# Fitting a nanobody to an archaeal TfoX domain

An aspartate on one of the target's helices stands out at this site, with both arginines and smaller side chains of the starting nanobody gathered around it. The target is a TfoX N-terminal domain-containing protein from a Thermoplasmata archaeon, and the sequence may represent one domain of it. All structures and binding effects described here are computed, and none is measured.

Target sequence: MKLYHEERMDPIREAFEADVLLMPDVFPRKMMGCPCYMAGNKMFATIEDDAIVITKLGEEDRETLMAEHDAGPFTHGTKVMSKWMKVPIEKEDDLDVILPFVVKSYEAAAKEYEAGR

Starting nanobody sequence: QVQLQESGGGLVQAGGSLRLSCAGSGRTFDIRRMAWFRQAPGKEREFVSSIPWSVDVTVYRDSVKGRFTIARDNAANAVYLQMNSLKPEDTAVYYCAAAGRYDKQIYWGQGTQVTVSS

Predicted structure:
């Protein structure tokens, strides 16, 4: 099953990349056909279906994202990744309100990367 | 096409403040986001702060949180960076950047020097 829908999501991806690729040590990758974004070698976000998945948030930020931005746990097959937040995105401007959470995830990933260097 | 011009840099003592301005112009000013970056001698350019053109959701590099404040003035096509509690490590050329809403290009100013002495 295809998890990244280029025609619908490429405009969202381009806007997202304009927001994140200028931050230090951000590297785009493809994983299972989906764009993903690394701080060094530590993933902090990916794009799947009609959503941004934010992968390195603390509990308080995850709760806020679920309460205020229609986020939920990411699933892969039968496995629930409760610490990965899948946030539905309908249009480019929706990215603006979630960007602070993306940056927090990036900062956590970058700290892990620097610690393992 | 968007053109950006920074101003407000200078020499300041540690603990002092400066306010940078970035004026945007062009045939149309259709941007999604404005940002500040900086580059110290011998170092890579690094992100400082950004603000979307449509909402007040600001982003800061961790090392400047609580000391720097980004603001925008849509009517003036401008963004500002209020820098308080300046430290010698903030010494850099500060660049204004804008992300084009439709063309997806990043536009850069020429930079303004900020020098913080101890």
């Amino acid at each position: 099953m295809k998890l990244y829908h280029e025609e619908r999501m490429d405009p969202i991806r381009e806007a997202f990349e304009a927001d994140v690729l200028l931050m230090p040590d951000v590297f785009p990758r493809k994983m299972m056909g989906c764009p993903c974004y690394m701080a060094g070698n530590k993933m902090f976000a990916t794009i799947e279906d009609d959503a941004i998945v934010i992968t390195k948030l603390g509990e308080e930020d995850r709760e806020t994202l679920m309460a205020e931005h229609d986020a939920g746990p990411f699933t892969h097959g039968t496995k629930v990744m409760s610490k990965w937040m899948k946030v539905p995105i309908e249009k480019e401007d929706d990215l603006d309100v979630i960007l602070p959470f993306v940056v927090k995830s990036y900062e956590a990933a970058a700290k892990e990367y620097e610690a393992g260097r | 096409q968007v053109q950006l011009q920074e101003s407000g840099g200078g020499l300041v003592q540690a603990g002092g403040s400066l306010r940078l301005s970035c004026a945007g112009s062009g045939r149309t000013f259709d941007i999604r986001r404005m940002a500040w970056f900086r580059q110290a001698p011998g170092k890579e350019r690094e992100f400082v702060s950004s603000i979307p053109w449509s909402v007040d959701v600001t982003v800061y590099r961790d090392s400047v949180k609580g000391r720097f404040t980004i603001a925008r003035d849509n009517a003036a096509n401008a963004v500002y960076l209020q820098m308080n509690s300046l430290k010698p490590e903030d010494t850099a050329v500060y660049y204004c950047a804008a992300a084009g809403r439709y063309d997806k290009q990043i536009y850069w100013g020429q930079g303004t020097q900020v020098t913080v002495s101890s």

Numbering is sequential along each chain and follows no antibody scheme. The aspartate is the target's Asp96, which forms an acidic patch with Asp19, Glu92 and Asp93. The target also offers a hydrophobic surface made of Leu22 and Met23 in a loop and Leu99, Pro100 and Val103 in a helix. Each variant carries one nanobody edit and is compared with the current lead, initially the starting design.

## The CDR loops and the acidic patch

What does Asp103Asn do in CDR3?

Prediction: The variant is predicted to bind better and becomes the current lead. Neither side chain makes steady contact with the target, but the pose shifts. Nanobody Phe37 and Phe47 gain packing on target Met23 and Val103, respectively, while nanobody Arg101 and Lys104 lose salt bridges to target Asp93 and Glu92. Shedding a negative charge may suit this acidic site, though these mixed changes leave the cause unclear.

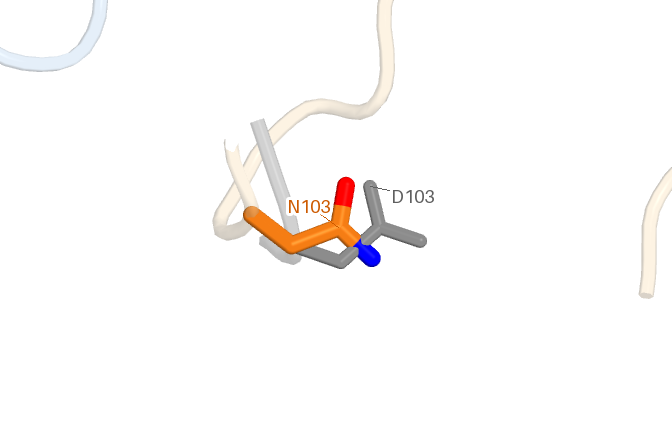
Asp103Asn, with the old binder laid onto the new pose, the old side chain gray and the new one orange; target residues, blue in close-ups, are too distant to be drawn here. Throughout, dashed lines are the polar contacts of just the one model drawn; the discussion ignores those that don't recur across predictions.

How does Ser54Lys fare in CDR2?

Prediction: Predicted affinity is about the same, and the current lead stays. In this pose neither serine nor lysine holds a steady target contact, so the added charge probably has no partner.

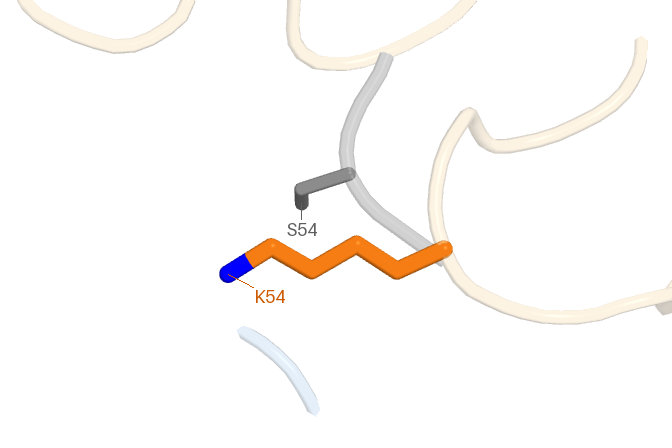
Ser54Lys, with no target residue near enough to draw.

What follows from Arg32Tyr in CDR1?

Prediction: Predicted affinity decreases sharply, and the edit is dropped. The arginine forms salt bridges with target Asp19 and Asp96, hydrogen-bonds to the backbone of Ala15, and packs on Ala15, Ala18 and Asp19. With tyrosine, no reliable pose emerges. A neutral ring cannot form salt bridges, which likely accounts for the loss.

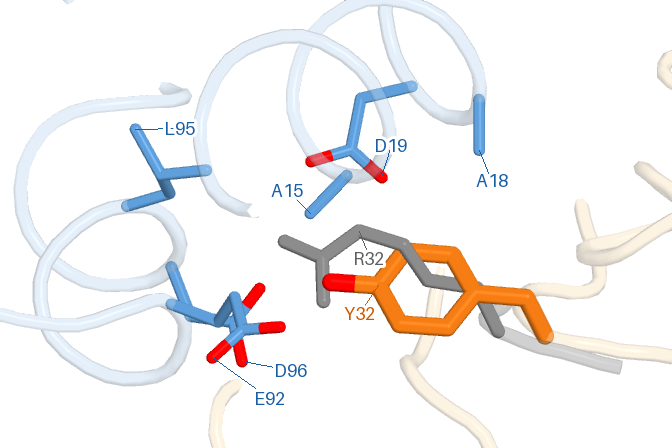
Arg32Tyr with target Ala15, Ala18, Asp19, Glu92, Leu95 and Asp96.

What is the effect of Arg33Lys, also in CDR1?

Prediction: The predicted effect is strongly negative, so arginine stays. It bridges target Asp19 and Asp96 while lying against Leu22 and Leu99, whereas the lysine variant cannot be placed with confidence. Since lysine keeps the charge, the position seems to need arginine's reach and its broad guanidinium group, which can donate hydrogen bonds in several directions.

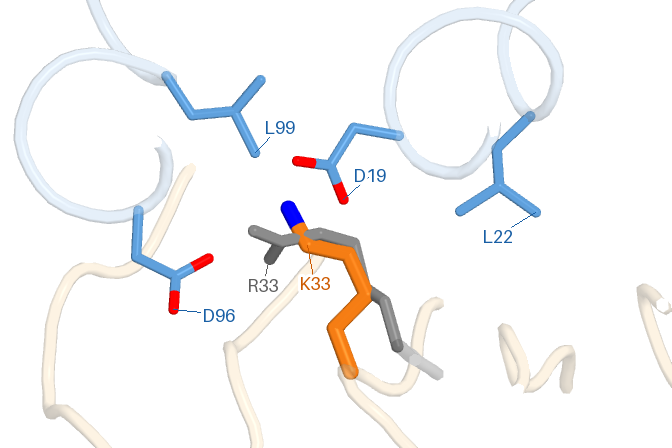
Arg33Lys with target Asp19, Leu22, Asp96 and Leu99.

How does Val55Phe in CDR2 compare?

Prediction: This variant is predicted to bind worse and is set aside. Valine rests against target Asp96, and phenylalanine leaves the pose uncertain. A rigid aromatic ring may be hard to accommodate beside that carboxylate.

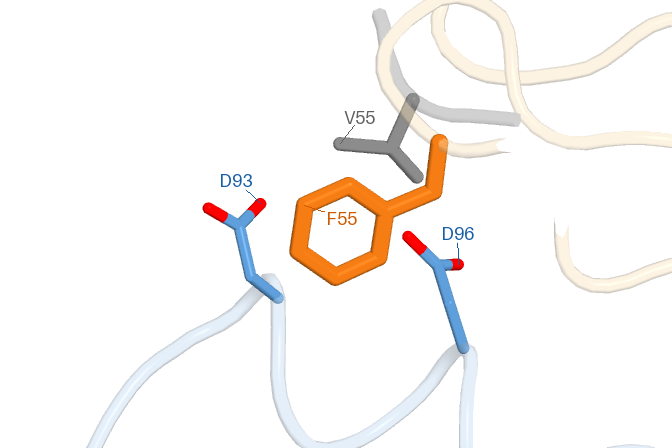
Val55Phe with target Asp93 and Asp96.

What happens with Ser50Asp in CDR2?

Prediction: The variant is predicted to bind much worse, and serine is retained. Serine only grazes target Leu99, and aspartate yields no dependable pose. A carboxylate next to a leucine, on an already acidic surface, would plausibly give up water without gaining a partner.

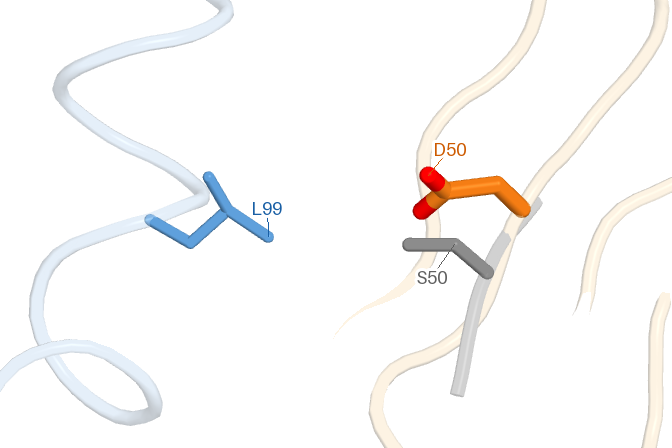
Ser50Asp with target Leu99.

## Around the Leu22 loop and the neighbouring helix

What does Ala35Pro do at the end of CDR1?

Prediction: Predicted affinity increases substantially, and this variant becomes the current lead. Alanine hardly reaches target Leu22, but proline packs against it. Elsewhere, nanobody Arg32 gains a salt bridge to target Glu92, Ser54 a hydrogen bond to target Asp96, and Val55 packing on target Asp93. Nanobody Arg61 and Ile106 lose contact with target Glu107 and Leu21, respectively. The compact nonpolar ring probably fills space beside Leu22 and may also stiffen the backbone near the arginines.

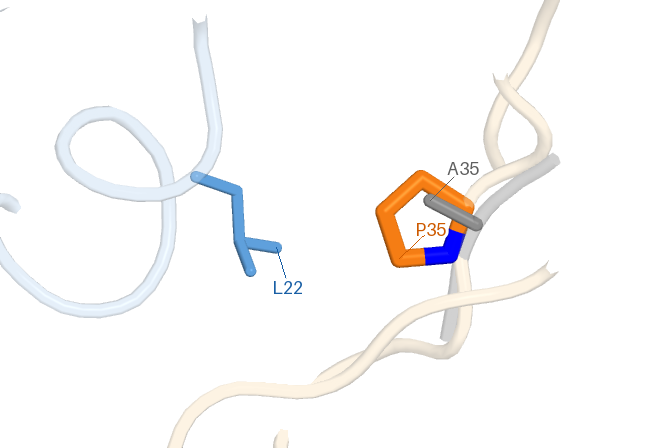
Ala35Pro with target Leu22.

What comes of Tyr102Arg in CDR3?

Prediction: The predicted effect is large and negative, and the edit is discarded. Tyrosine brushes target Glu14, while arginine finds no steady partner despite the acids nearby. Nanobody Arg33, Phe37 and Val55 also lose packing on target Leu99, Met23 and Asp93, respectively. Tyrosine's slight contact does not explain so large a loss; it may help shape the loop.

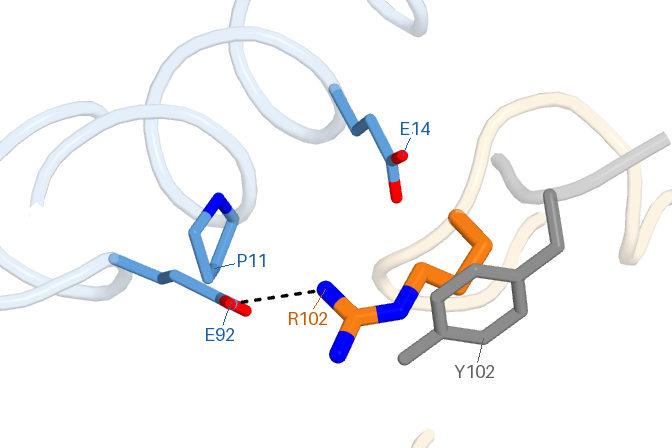
Tyr102Arg with target Pro11, Glu14 and Glu92.

How does Phe29Ser fare in CDR1?

Prediction: It is predicted to bind better and takes over as the current lead, carrying Asp103Asn and Ala35Pro with it. Neither residue touches the target steadily. Nanobody Phe37 and Phe47 gain packing on target Pro24 and Met23, while Arg32 loses its hydrogen bond to the backbone of target Ala15 and Ala99 leaves target Leu22. The benefit appears indirect, perhaps arising from how CDR1 settles.

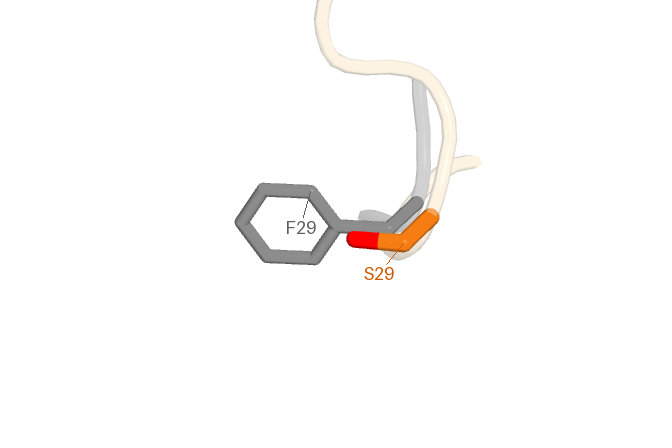
Phe29Ser, with no target residue close enough to show.

What is the result of Ala99Phe in CDR3?

Prediction: Predicted affinity decreases steeply, so alanine remains. Its methyl group packs on target Ala18, and the phenylalanine variant has no trustworthy pose. Close packing between alanines probably leaves too little room for a ring.

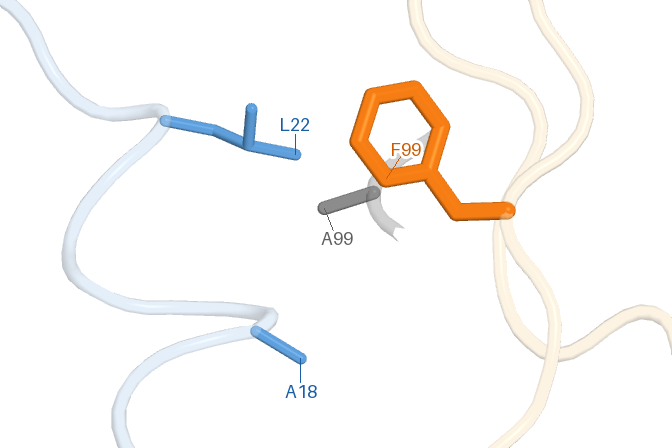
Ala99Phe with target Ala18 and Leu22.

## Along the target's helices

What does Pro52Tyr do in CDR2?

Prediction: The variant is predicted to bind far worse and is not kept. Proline packs on target Asp96. Tyrosine, in a different pose, packs on Asp19 and Leu99 and hydrogen-bonds to the backbone of Asp19. These new contacts seem a poor exchange for the arrangement that the compact proline permits.

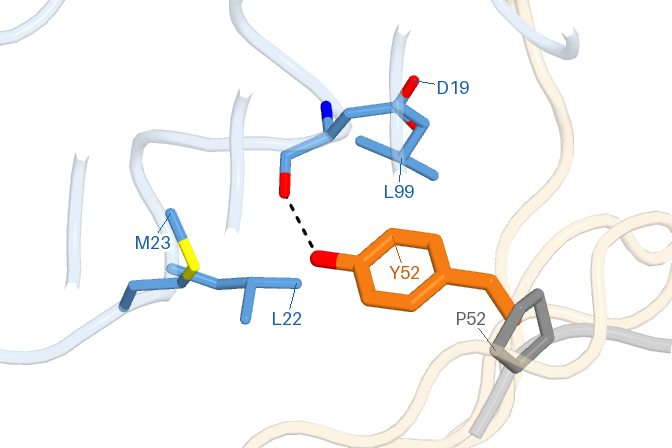
Pro52Tyr, with the old binder laid onto the new pose, and target Asp19, Leu22, Met23 and Leu99.

How does Arg101Phe in CDR3 compare?

Prediction: The predicted effect is strongly negative, and the current lead is unchanged. Both side chains pack on target Glu14 and Ala15, but phenylalanine merely rests against Glu92, where arginine forms a salt bridge. Nanobody Arg32 loses its own bridge to that glutamate, and Arg33 and Phe37 lose packing on target Asp19 and Pro24. Packing apparently cannot replace charge pairing here.

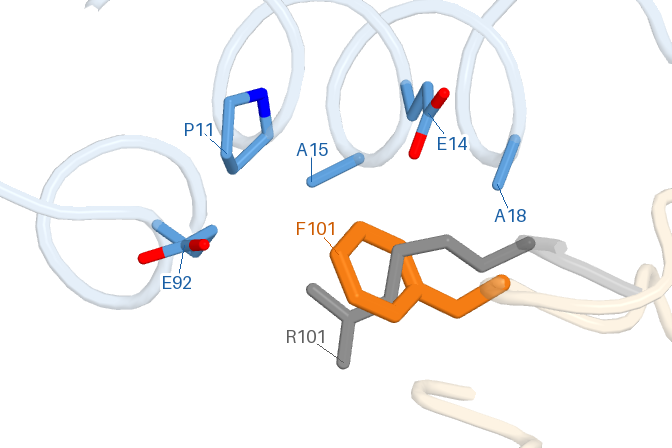
Arg101Phe with target Pro11, Glu14, Ala15, Ala18 and Glu92.

What follows from Ser54Glu in CDR2?

Prediction: Predicted affinity hardly moves, and the edit is not carried forward. In the current lead, serine hydrogen-bonds to target Asp96; glutamate gives this up and only skims Asp93. With lysine also having little effect earlier, the position looks tolerant of either charge and its hydrogen bond dispensable.

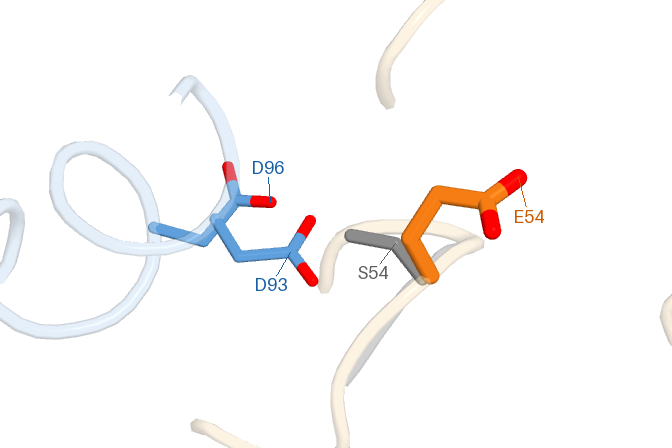
Ser54Glu with target Asp93 and Asp96.

What happens with Arg32Gln in CDR1?

Prediction: This variant is predicted to bind much worse and is dropped. Arginine now pairs with target Asp19, Glu92 and Asp96 and packs on Ala15. Glutamine gives no convincing pose. It can donate hydrogen bonds but is shorter and neutral, which suggests that polarity alone is insufficient.

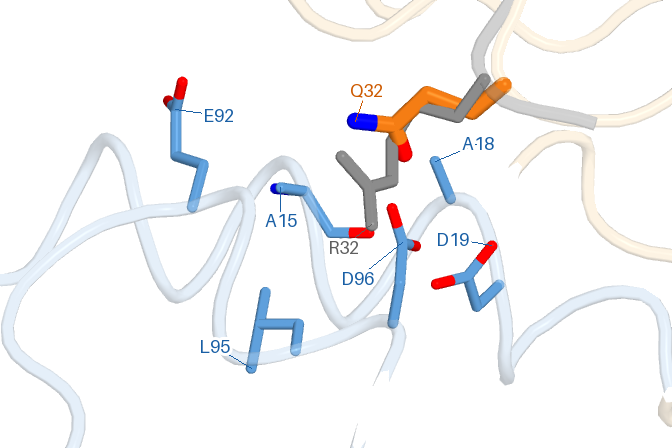
Arg32Gln with target Ala15, Ala18, Asp19, Glu92, Leu95 and Asp96.

What is the effect of Val55Lys in CDR2?

Prediction: The predicted effect is roughly neutral, so valine stays. Valine packs on target Asp93 and Asp96, whereas lysine packs on Asp93 and Val97 without forming a salt bridge. Nanobody Val57 loses contact with target Asp96. A flexible chain may find room here that the rigid phenylalanine could not.

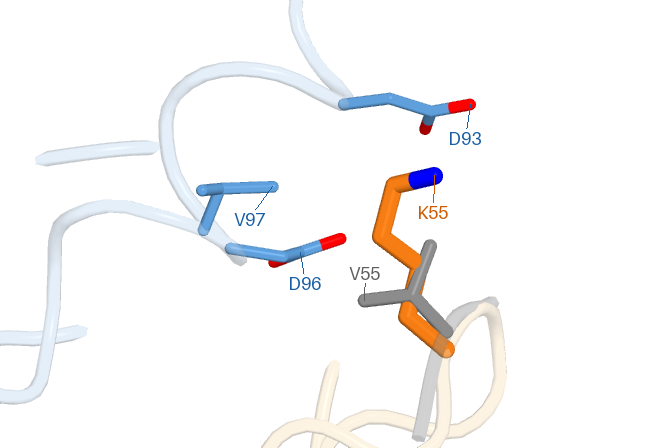
Val55Lys with target Asp93, Asp96 and Val97.

What does Arg32Pro do in CDR1?

Prediction: Predicted affinity decreases greatly, and the edit is discarded. Arginine's salt bridges to target Asp19, Glu92 and Asp96 vanish, leaving proline in only marginal contact with Asp19. Nanobody Arg33, Pro35 and Phe37 also lose packing on target Asp19, Leu22 and Pro24, respectively. Removing this charged anchor seems to loosen the hydrophobic contacts too.

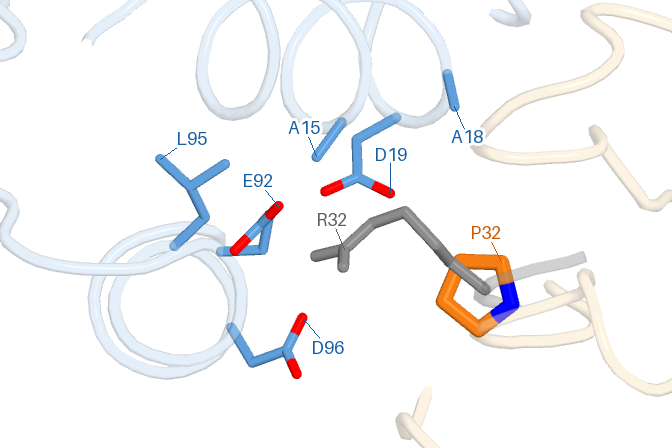
Arg32Pro with target Ala15, Ala18, Asp19, Glu92, Leu95 and Asp96.

## The stretch from target Ala15 to Leu22

How does Ile106Gln fare in CDR3?

Prediction: The variant is predicted to bind about as well as the current lead, which stays in place. Glutamine preserves isoleucine's packing on target Leu22 and adds a hydrogen bond to the backbone of Leu21. Nanobody Ala97, Ala99 and Trp108 also come to pack on that same Leu22. The cost of partly burying a polar amide may offset these additions.

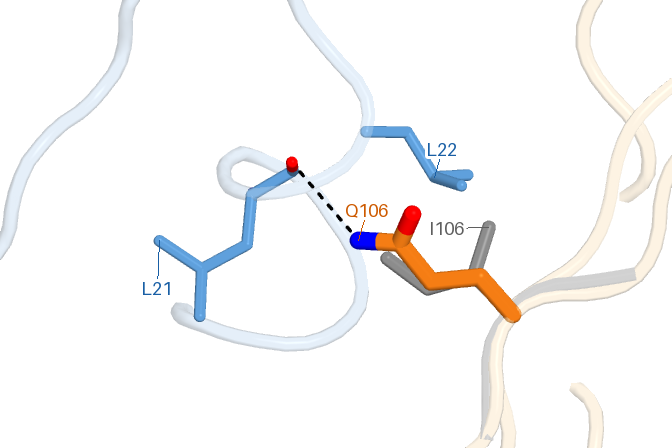
Ile106Gln with target Leu21 and Leu22.

What comes of Ala99Tyr in CDR3?

Prediction: The predicted effect is large and negative, so alanine is kept. Tyrosine still packs on target Ala18, and nanobody Lys104 gains a salt bridge to target Glu14. However, nanobody Arg32 loses its bridge to target Glu92, and Phe37 leaves target Pro24. As with phenylalanine, the likely problem is bulk that disturbs the surrounding fit.

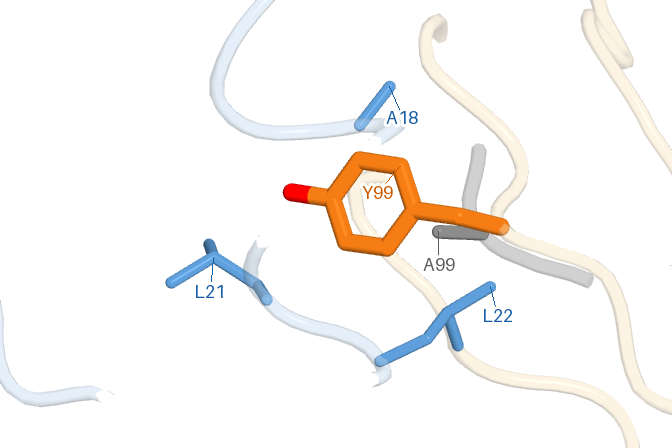
Ala99Tyr with target Ala18, Leu21 and Leu22.

How does Arg32Tyr compare when made in the current lead?

Prediction: It is again predicted to bind far worse and is not adopted. Arginine holds target Asp19, Glu92 and Asp96 and rests on Ala15, while tyrosine gives no reliable pose. The edits gained since the earlier attempt do not appear to reduce the need for those salt bridges.

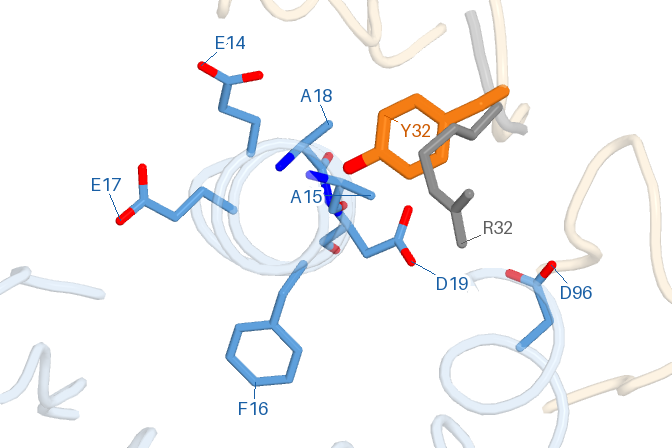
Arg32Tyr, with the variant laid onto the earlier design's pose, and target residues Glu14 through Asp19 and Asp96.

## The whole interface

The best design combines Phe29Ser, Ala35Pro and Asp103Asn. It is predicted to bind far better than the starting nanobody, and its interface is modelled with confidence.

Final nanobody sequence: QVQLQESGGGLVQAGGSLRLSCAGSGRTSDIRRMPWFRQAPGKEREFVSSIPWSVDVTVYRDSVKGRFTIARDNAANAVYLQMNSLKPEDTAVYYCAAAGRYNKQIYWGQGTQVTVSS

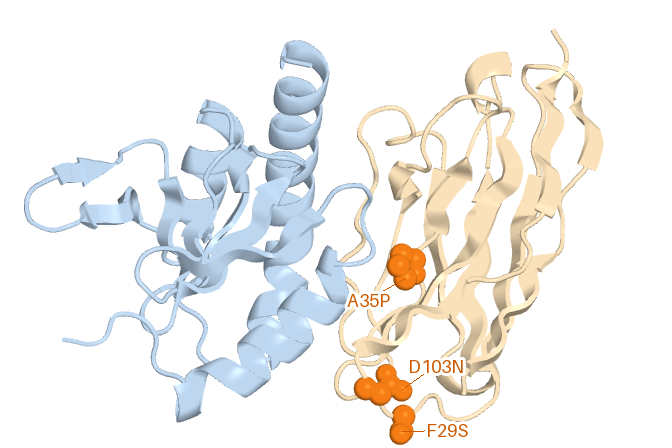
The final complex, with the target pale blue, the binder pale orange and the side chains that differ from the start as orange spheres.

The predictions favor arginines aimed at the target's acidic patch. Nanobody Arg32 pairs with target Asp19, Glu92 and Asp96, Arg33 with target Asp19 and Asp96, and Arg101 with target Glu92. Every replacement tried at these positions lowers predicted affinity sharply, even lysine at 33.

They also favor close nonpolar packing beside that patch. Nanobody Pro35 fits against target Leu22, and compact residues suit nanobody positions 52 and 99, facing target Asp96 and Ala18. Framework Phe37 and Phe47, untested by edits, cover target Leu22, Met23, Pro24 and Val103. Without steady contacts of their own, nanobody Ser29 and Asn103 are preferred over the original residues.

Nanobody positions 54 and 106 tolerate the polar or charged replacements tried, and 55 accepts lysine, all without predicted gain. The predictions argue against aromatic rings at nanobody positions 32, 52, 55, 99 and 101, aspartate at 50, and arginine in place of Tyr102. On this target, added positive charge or extra contacts do not by themselves raise predicted affinity, and the favored designs keep the arginine salt bridges alongside a close fit around Leu22.